The target is a DUF4143 domain-containing protein from Bacteria, and the sequence used may be only one domain of it.

Target sequence: MAESADISQPTAKEWLRILQGLGIIYLLQPFSNNELKRLTKTPKLYFCDTGLCAHLSRWLTHETLMNGAASGHYFENYVVIELLKNYAYARSRANLTYYRDANAKEIDIIVEENNRIHPLEVKKSANPDRREVKKYAFLDKISIERGGGGIICMCEEVVPIDAQDCFIPCNLI

The binder is a minibinder of 68 residues, built mainly from β-strands with a helix near its C-terminal end.

Starting binder sequence: MIVKRGDRIFYVMPIPPKEDKNGIYTYLVLNLDKHHYLMNAYVFKASKKDAKKKLDEVLDDPDFYKEN

Computed backbone of the complex, before any changes:
Amino acid sequence: MAESADISQPTAKEWLRILQGLGIIYLLQPFSNNELKRLTKTPKLYFCDTGLCAHLSRWLTHETLMNGAASGHYFENYVVIELLKNYAYARSRANLTYYRDANAKEIDIIVEENNRIHPLEVKKSANPDRREVKKYAFLDKISIERGGGGIICMCEEVVPIDAQDCFIPCNLI
Amino acid sequence: MIVKRGDRIFYVMPIPPKEDKNGIYTYLVLNLDKHHYLMNAYVFKASKKDAKKKLDEVLDDPDFYKEN
Repeated sequence: MAESADISQPTAKEWLRILQGLGIIYLLQPFSNNELKRLTKTPKLYFCDTGLCAHLSRWLTHETLMNGAASGHYFENYVVIELLKNYAYARSRANLTYYRDANAKEIDIIVEENNRIHPLEVKKSANPDRREVKKYAFLDKISIERGGGGIICMCEEVVPIDAQDCFIPCNLI
Repeated sequence: MIVKRGDRIFYVMPIPPKEDKNGIYTYLVLNLDKHHYLMNAYVFKASKKDAKKKLDEVLDDPDFYKEN
């Protein structure tokens, strides 16, 4: 059934670790909190700038251009990687995760920083539905303090949605 | 190489991008769902000319899709 030379759990995990260390991929981990149950554990994969190997980066660039129908995934990928770069430049200890539970409730990005959580949705739209932030309400039920959040999108300037959340231009992150 | 089957996207790359002394590459397969969750990863060895056939055998095997 399995080919012994081709199936090695440590081998695939080793290569994933190497690709992350080279800055070729980033695995966004799920948000974890003892007060929440039945959270998804599967990481979400994003492609980074190439570290050292131009050959690996060529297949990402070529295929993403040829598959333009997946443009929403490329926008989310851009946002996640830019956030990671910005926190690295600032030498921040912020932690980025995603939220997904068994009921398929989903938040694209949760930034954990300074004992606060900041929920962020990513939408490739100039005018996304402000009602998207209403799904953040369940975060008030856990003991971690809720910080500001919102929707990262194609708007031209920061626009408040309510007291806690804003539309956030992707070019200002 | 990118292969799409149903709602899955498979990224297949030689790692390292160099064959061994027998002309054999090690290929890493990343199995992503349509939302880019990493469902599993797999390694197989094949020559460059045999890689597509071997990949098809891997992706056609129902055991590849079983959760660990």

The site on the target combines greasy and polar ground. Helices supply W15, L16 and L19, and also L56 and W59; a strand runs through K44, L45, Y46 and F47; H73 and E76 lie on another helix, with R100 and E106 on strands nearby. The starting binder sets I15, P16 and L28 against the target's W15, L32 against its L45, and V43 against its A12. Its loop residue Y37 lies over the target's T42, K44, Y98 and R100 and hydrogen-bonds to E106. Each step below tries one or two substitutions on the best design so far, the incumbent. All structures and all verdicts on binding here are computed from models, not measured at the bench.

The first step is L30V, on the binder's third strand. L30 makes only slight contact with the target's L16 and L45. With valine there, the design is more likely to bind, by the model, and it becomes the incumbent. V30 now rests on L45, and the pose shifts: the binder's I9 meets H73, Y11 hydrogen-bonds to H73, and M13 reaches F47, while L38 loses its packing on L16 and L45. A plausible reading is that the smaller side chain still suits a nonpolar neighbor while letting the binder settle differently.

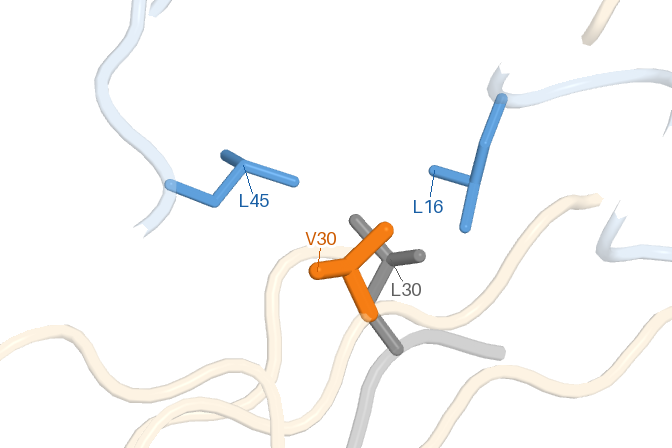
L30V in close-up, with the old side chain in gray, the new one in orange and the target's L16 and L45 in blue. Here and below, any dashes link polar atoms that lie close in one sampled model; the text goes by what most predictions agree on, which may be fewer bonds.

Next come I2M, on the first strand, and Y42A, on the fourth. I2 packs against the target's L60; Y42 touches S4 and hydrogen-bonds to it. The pair leaves predicted binding essentially unchanged, so the incumbent stays. M2 keeps L60 and adds T64, whereas A42 has little beyond a faint touch on A12. Methionine is nonpolar like isoleucine, which probably explains why the L60 contact survives, but the two effects cannot be separated.

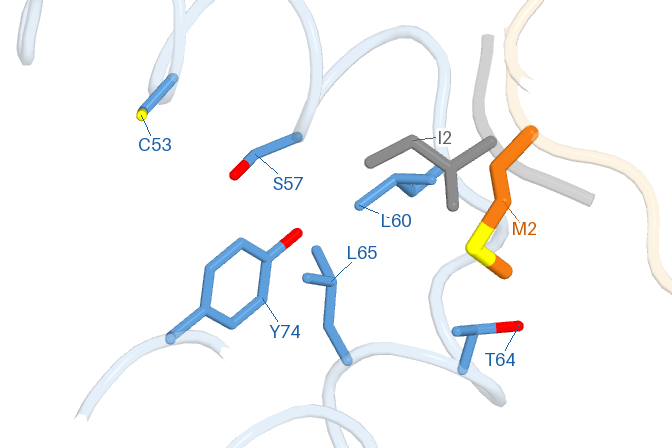
I2M in close-up, with the target's C53, S57, L60, T64, L65 and Y74.

The following step pairs L38H, in the loop after the third strand, with K54A, on the helix. L38 shares a backbone-to-backbone hydrogen bond with the target's P43, and K54 has no lasting contact. The double mutant falls far behind in the prediction, and the incumbent is kept. The model does not settle on a trustworthy placement for this version, so there are no new contacts to read and the cause stays open.

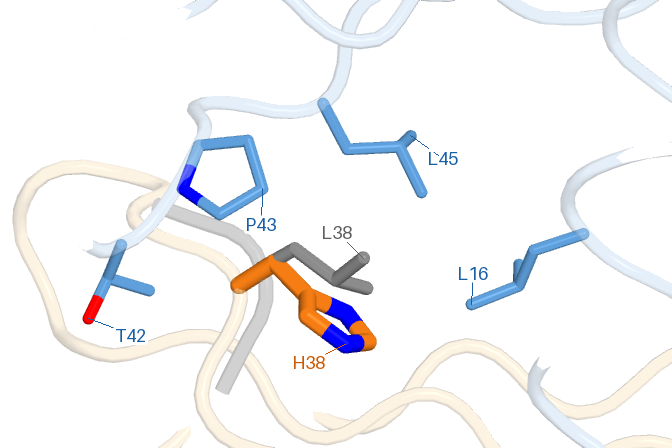
L38H in close-up, with the target's L16, T42, P43 and L45.

Y11K and Y42F are tried together. Y11, on the second strand, lies against the target's F47 and Y74 and hydrogen-bonds to H73; Y42 has its contacts with S4. This version underperforms in silico and is set aside. K11 retains only F47, while F42 moves to I7 and Q9. V43 gains contacts with S8 and T11, but I9 loses H73 and L32 loses L45. Lysine brings a charge and no aromatic ring to a spot beside aromatic residues, which may be part of the cost, though Y42F could share it.

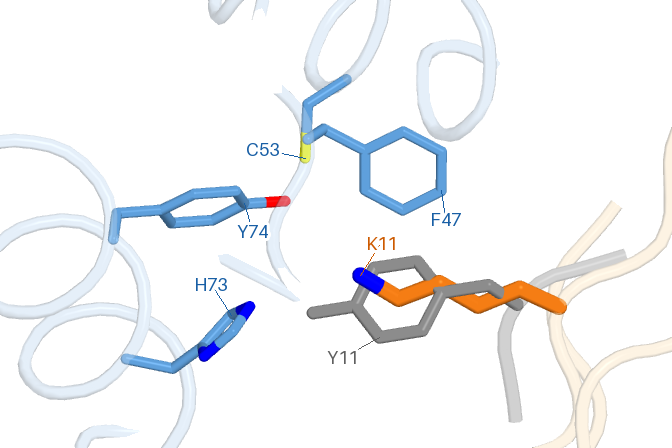
Y11K in close-up, with the target's F47, C53, H73 and Y74.

V43H changes a fourth-strand valine that packs on the target's A12. Predicted binding is weaker, and the incumbent remains. H43 still covers A12 and even adds T11, so contact is not what is missing. Histidine is more polar than valine, and that may suit the small, nonpolar A12 less well.

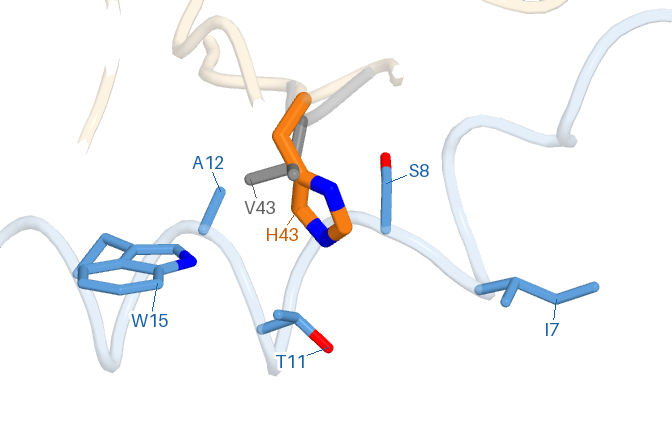
V43H in close-up, with the target's I7, S8, T11, A12 and W15.

F44D sits one residue further along the same strand, where F44 has no lasting contact with the target. The prediction barely distinguishes the two designs, and the incumbent stands. D44 has no target contact either. Elsewhere K34 gains a backbone hydrogen bond to H73 and P16 loses W15. A position facing no target residue plausibly has little direct say in binding, even when a large aromatic gives way to a charge.

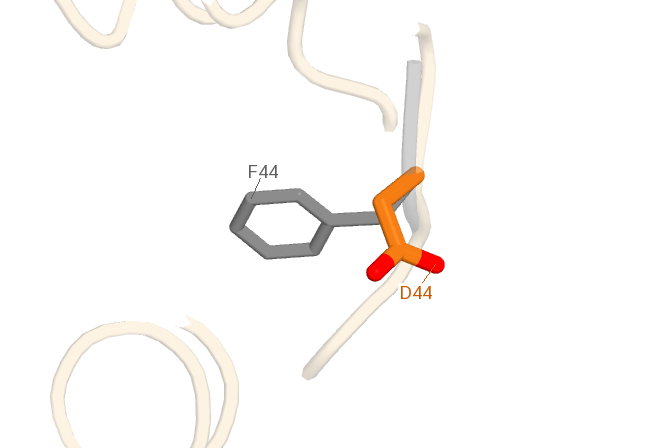
F44D in close-up; no target residue is near enough to be drawn.

L28S and N40F arrive together. L28, on the third strand, packs on the target's A12 and W15; N40, on the fourth, makes no lasting contact. The pair comes out behind in the prediction and is not carried forward. S28 only grazes W15, and F40 finds nothing on the target. The pose shifts too, costing P16 its packing on W15, V43 its packing on A12 and L38 its bond with P43. Serine is small and polar, so it probably fills the space beside W15 poorly, but N40F is not ruled out as a contributor.

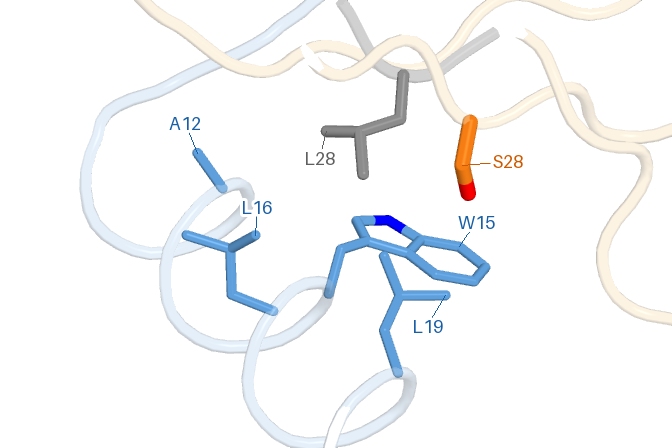
L28S in close-up, with the target's A12, W15, L16 and L19.

P17L falls on the second strand, at a proline without a lasting target contact. The new version comes out ahead in the prediction and becomes the incumbent. L17 now packs on W15 and L19. The binder also shifts, so that K18 meets W15, L28 meets L16 and Y11 meets A70, at the price of Y11's contacts with F47 and its hydrogen bond to H73. The likely gain is a larger nonpolar side chain set against two nonpolar target residues.

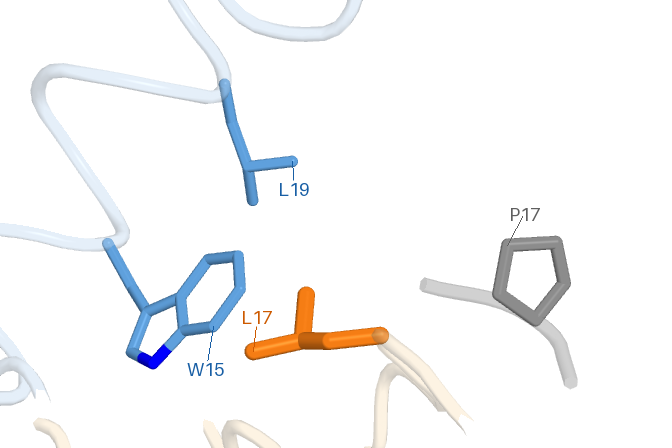
P17L in close-up, the old binder laid onto the new pose, with the target's W15 and L19.

The next step joins Y37V, in the loop, to D50E, on the helix. Y37 packs on the target's K44, Y98 and R100, and D50 touches nothing on the target for long. By the model this design is more likely to bind, and it takes over as the incumbent. V37 keeps all three neighbors and adds T42, while E50 remains without target contact. P14 now packs on L60, I15 on L56 and P16 on W59. Valine's compact nonpolar side chain seems able to do the packing without tyrosine's ring or hydroxyl, yet the improvement belongs to the pair.

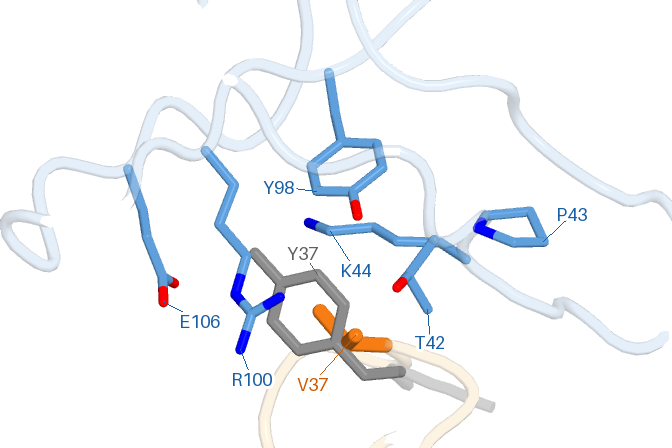
Y37V in close-up, with the target's T42, P43, K44, Y98, R100 and E106.

P16E replaces a second-strand proline that packs on the target's L56 and W59. The substitution underperforms in silico, and the incumbent holds. E16 lies against W15 instead, P14 no longer reaches L60, I15 gives up F47, and Y25 loses W59. A negative charge is probably a poor exchange for a nonpolar residue among leucines and tryptophans.

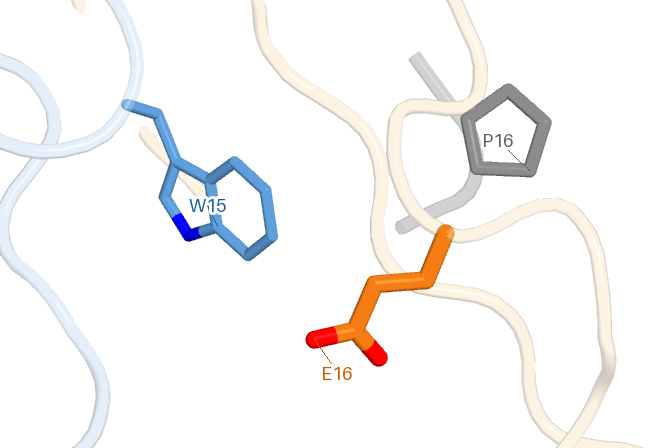
P16E in close-up, the old binder laid onto the new pose, with the target's W15.

K18L and Y42R are combined next. K18 packs on the target's W15 and Y42 on its I7. Predicted binding is weaker for the pair, so the incumbent is unchanged. L18 still covers W15, but R42 loses I7 and merely brushes A12. The pose shifts, and M13 gives up S57 while P14 gives up L60. A charged arginine may suit the nonpolar I7 less than tyrosine does; still, the pairing leaves K18L's share unknown.

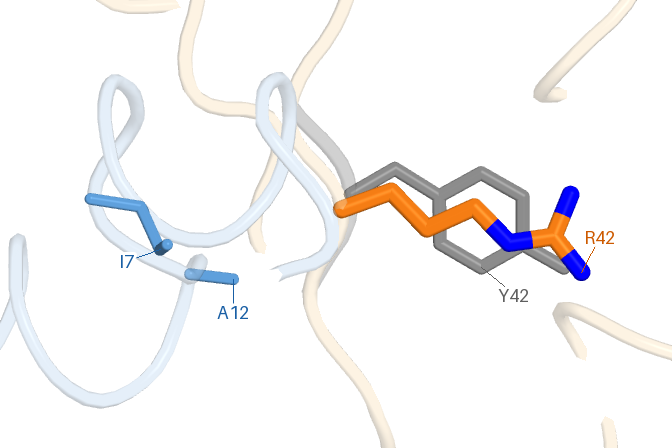
Y42R in close-up, with the target's I7 and A12.

Position 16 returns with P16H, alongside K52Y on the helix. P16 again starts out packed on the target's L56 and W59, and K52 has only a slight touch on L60. The double substitution is much less likely to bind, by the model, and the incumbent stays. Like the glutamate before it, H16 turns up against W15, and Y52 makes no lasting contact. Y11 loses A70 and M13 loses L56 as the pose moves. Histidine's polarity may tell against it here, though K52Y could contribute.

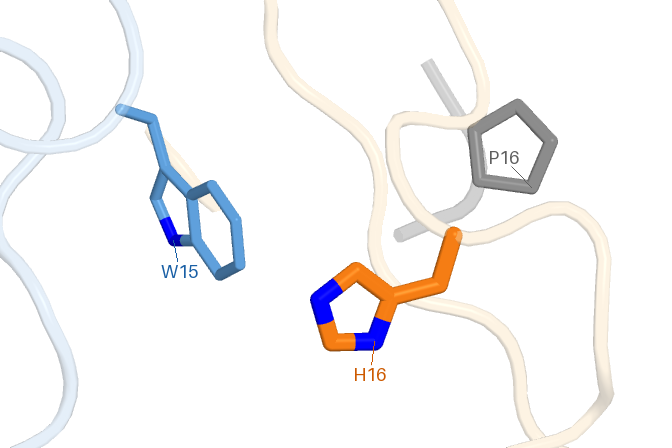
P16H in close-up, the old binder laid onto the new pose, with the target's W15.

L32M alters a third-strand leucine that packs on the target's L45 and H73. There is no real difference in the prediction, and the incumbent is retained. M32 touches the same two residues. L38 trades P43 for L45, while Y42 loses I7 and E67 loses its packing on T42. One nonpolar side chain of similar size has replaced another, which fits the even result.

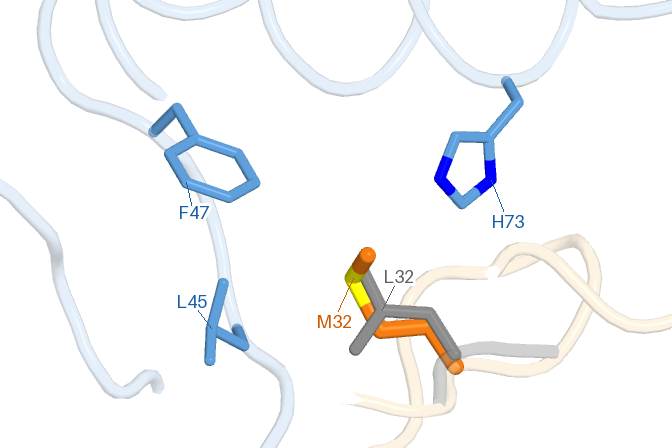
L32M in close-up, with the target's L45, F47 and H73.

E67Y lies near the binder's C-terminus. E67 forms a salt bridge with the target's R100, hydrogen-bonds to T40 and T42, and packs on T42. Without it the design falls behind in the prediction, and the incumbent stays in place. Y67 keeps only a hydrogen bond to R100, although the binder's D33 picks up a salt bridge with that arginine. Tyrosine is neutral, so it cannot match glutamate's charge pairing, and this probably accounts for the loss.

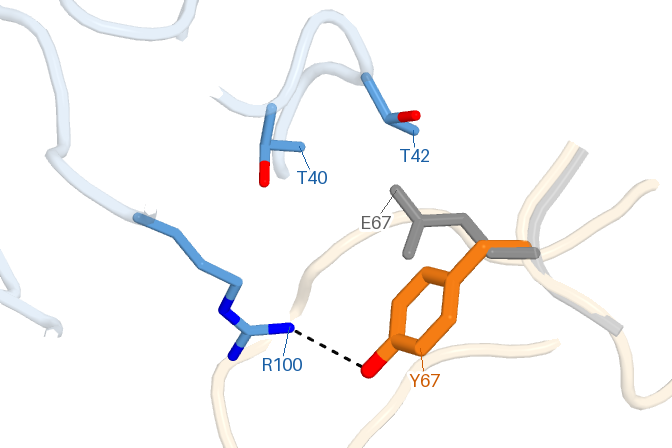
E67Y in close-up, with the target's T40, T42 and R100.

H36G strips the side chain from a loop residue with many partners. H36 packs on the target's K44, Y46, H73, E76 and N77, its side chain hydrogen-bonds to H73 and to the backbone of L45 and H73, and its own backbone pairs with that of L45. The glycine version is far less likely to bind, by the model, and the incumbent is kept. G36 retains only the backbone pairing with L45. Glycine has no side chain with which to pack or hydrogen-bond, the simplest explanation for so large a drop.

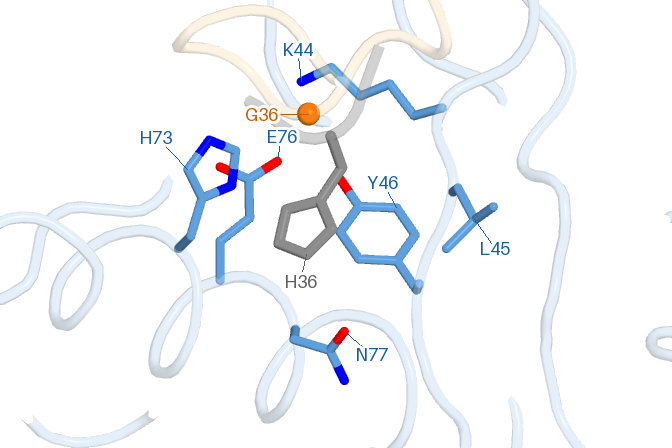
H36G in close-up, with the target's K44, L45, Y46, H73, E76 and N77.

Y25K, on the third strand, replaces a tyrosine that packs on the target's W59. Predicted binding is much weaker, and the incumbent is not displaced. K25 has no lasting contact with the target, and as the pose shifts M13 loses L56 and S57 and Y11 loses A70. Lysine offers a charge where tyrosine offers an aromatic ring to a tryptophan, a likely source of the damage.

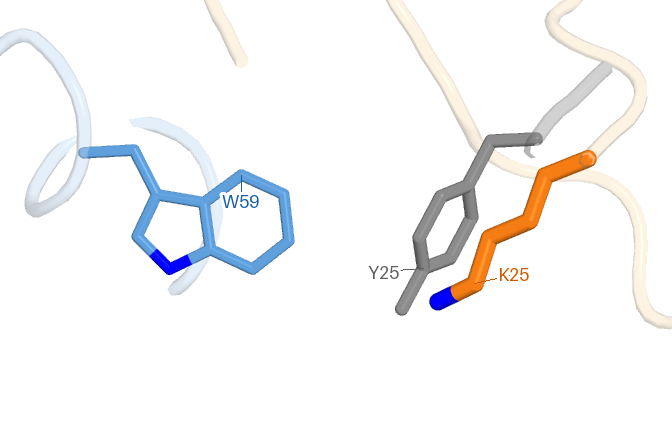
Y25K in close-up, with the target's W59.

The best design overall is therefore the one carrying L30V, P17L, Y37V and D50E, and the model ranks it far ahead of the starting binder.

Final binder sequence: MIVKRGDRIFYVMPIPLKEDKNGIYTYLVVNLDKHHVLMNAYVFKASKKEAKKKLDEVLDDPDFYKEN

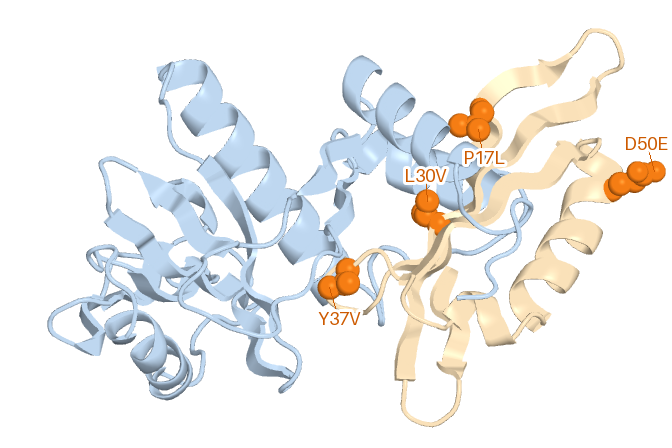
The whole final complex, with the target in pale blue, the binder in pale orange and the side chains that differ from the start as orange spheres.

What this target wants, as far as the predictions favor anything, is a nonpolar and aromatic face with a few well-placed polar groups at its edge. On the second strand, L17 covers the target's W15 and L19, while M13, P14, I15 and P16 line L56, W59 and their neighbors. Position 16 is best left as proline: glutamate fared worse there, and so did histidine, though the latter came with a second change. On the third strand, Y25 should stay aromatic against W59, V30 suits L45, and position 32 accepts leucine or methionine. L28 is probably best kept large and nonpolar, though its serine replacement was tested only alongside N40F.

In the loop, H36 is the polar centerpiece, and its side chain should be kept. Valine at 37 packs well beside K44, Y98 and R100, but its benefit was seen only together with D50E. Near the C-terminus, a negative charge at 67 answers the target's R100. V43 is preferred to histidine over A12. The evidence on Y11, L38 and Y42 comes only from paired changes, so keeping them is the cautious choice rather than a proven need. Position 44, away from the target, tolerates even a charge. Above all, the predictions advise against placing charged or strongly polar side chains opposite W59 and L56, and against trimming away side chains that already hold several partners.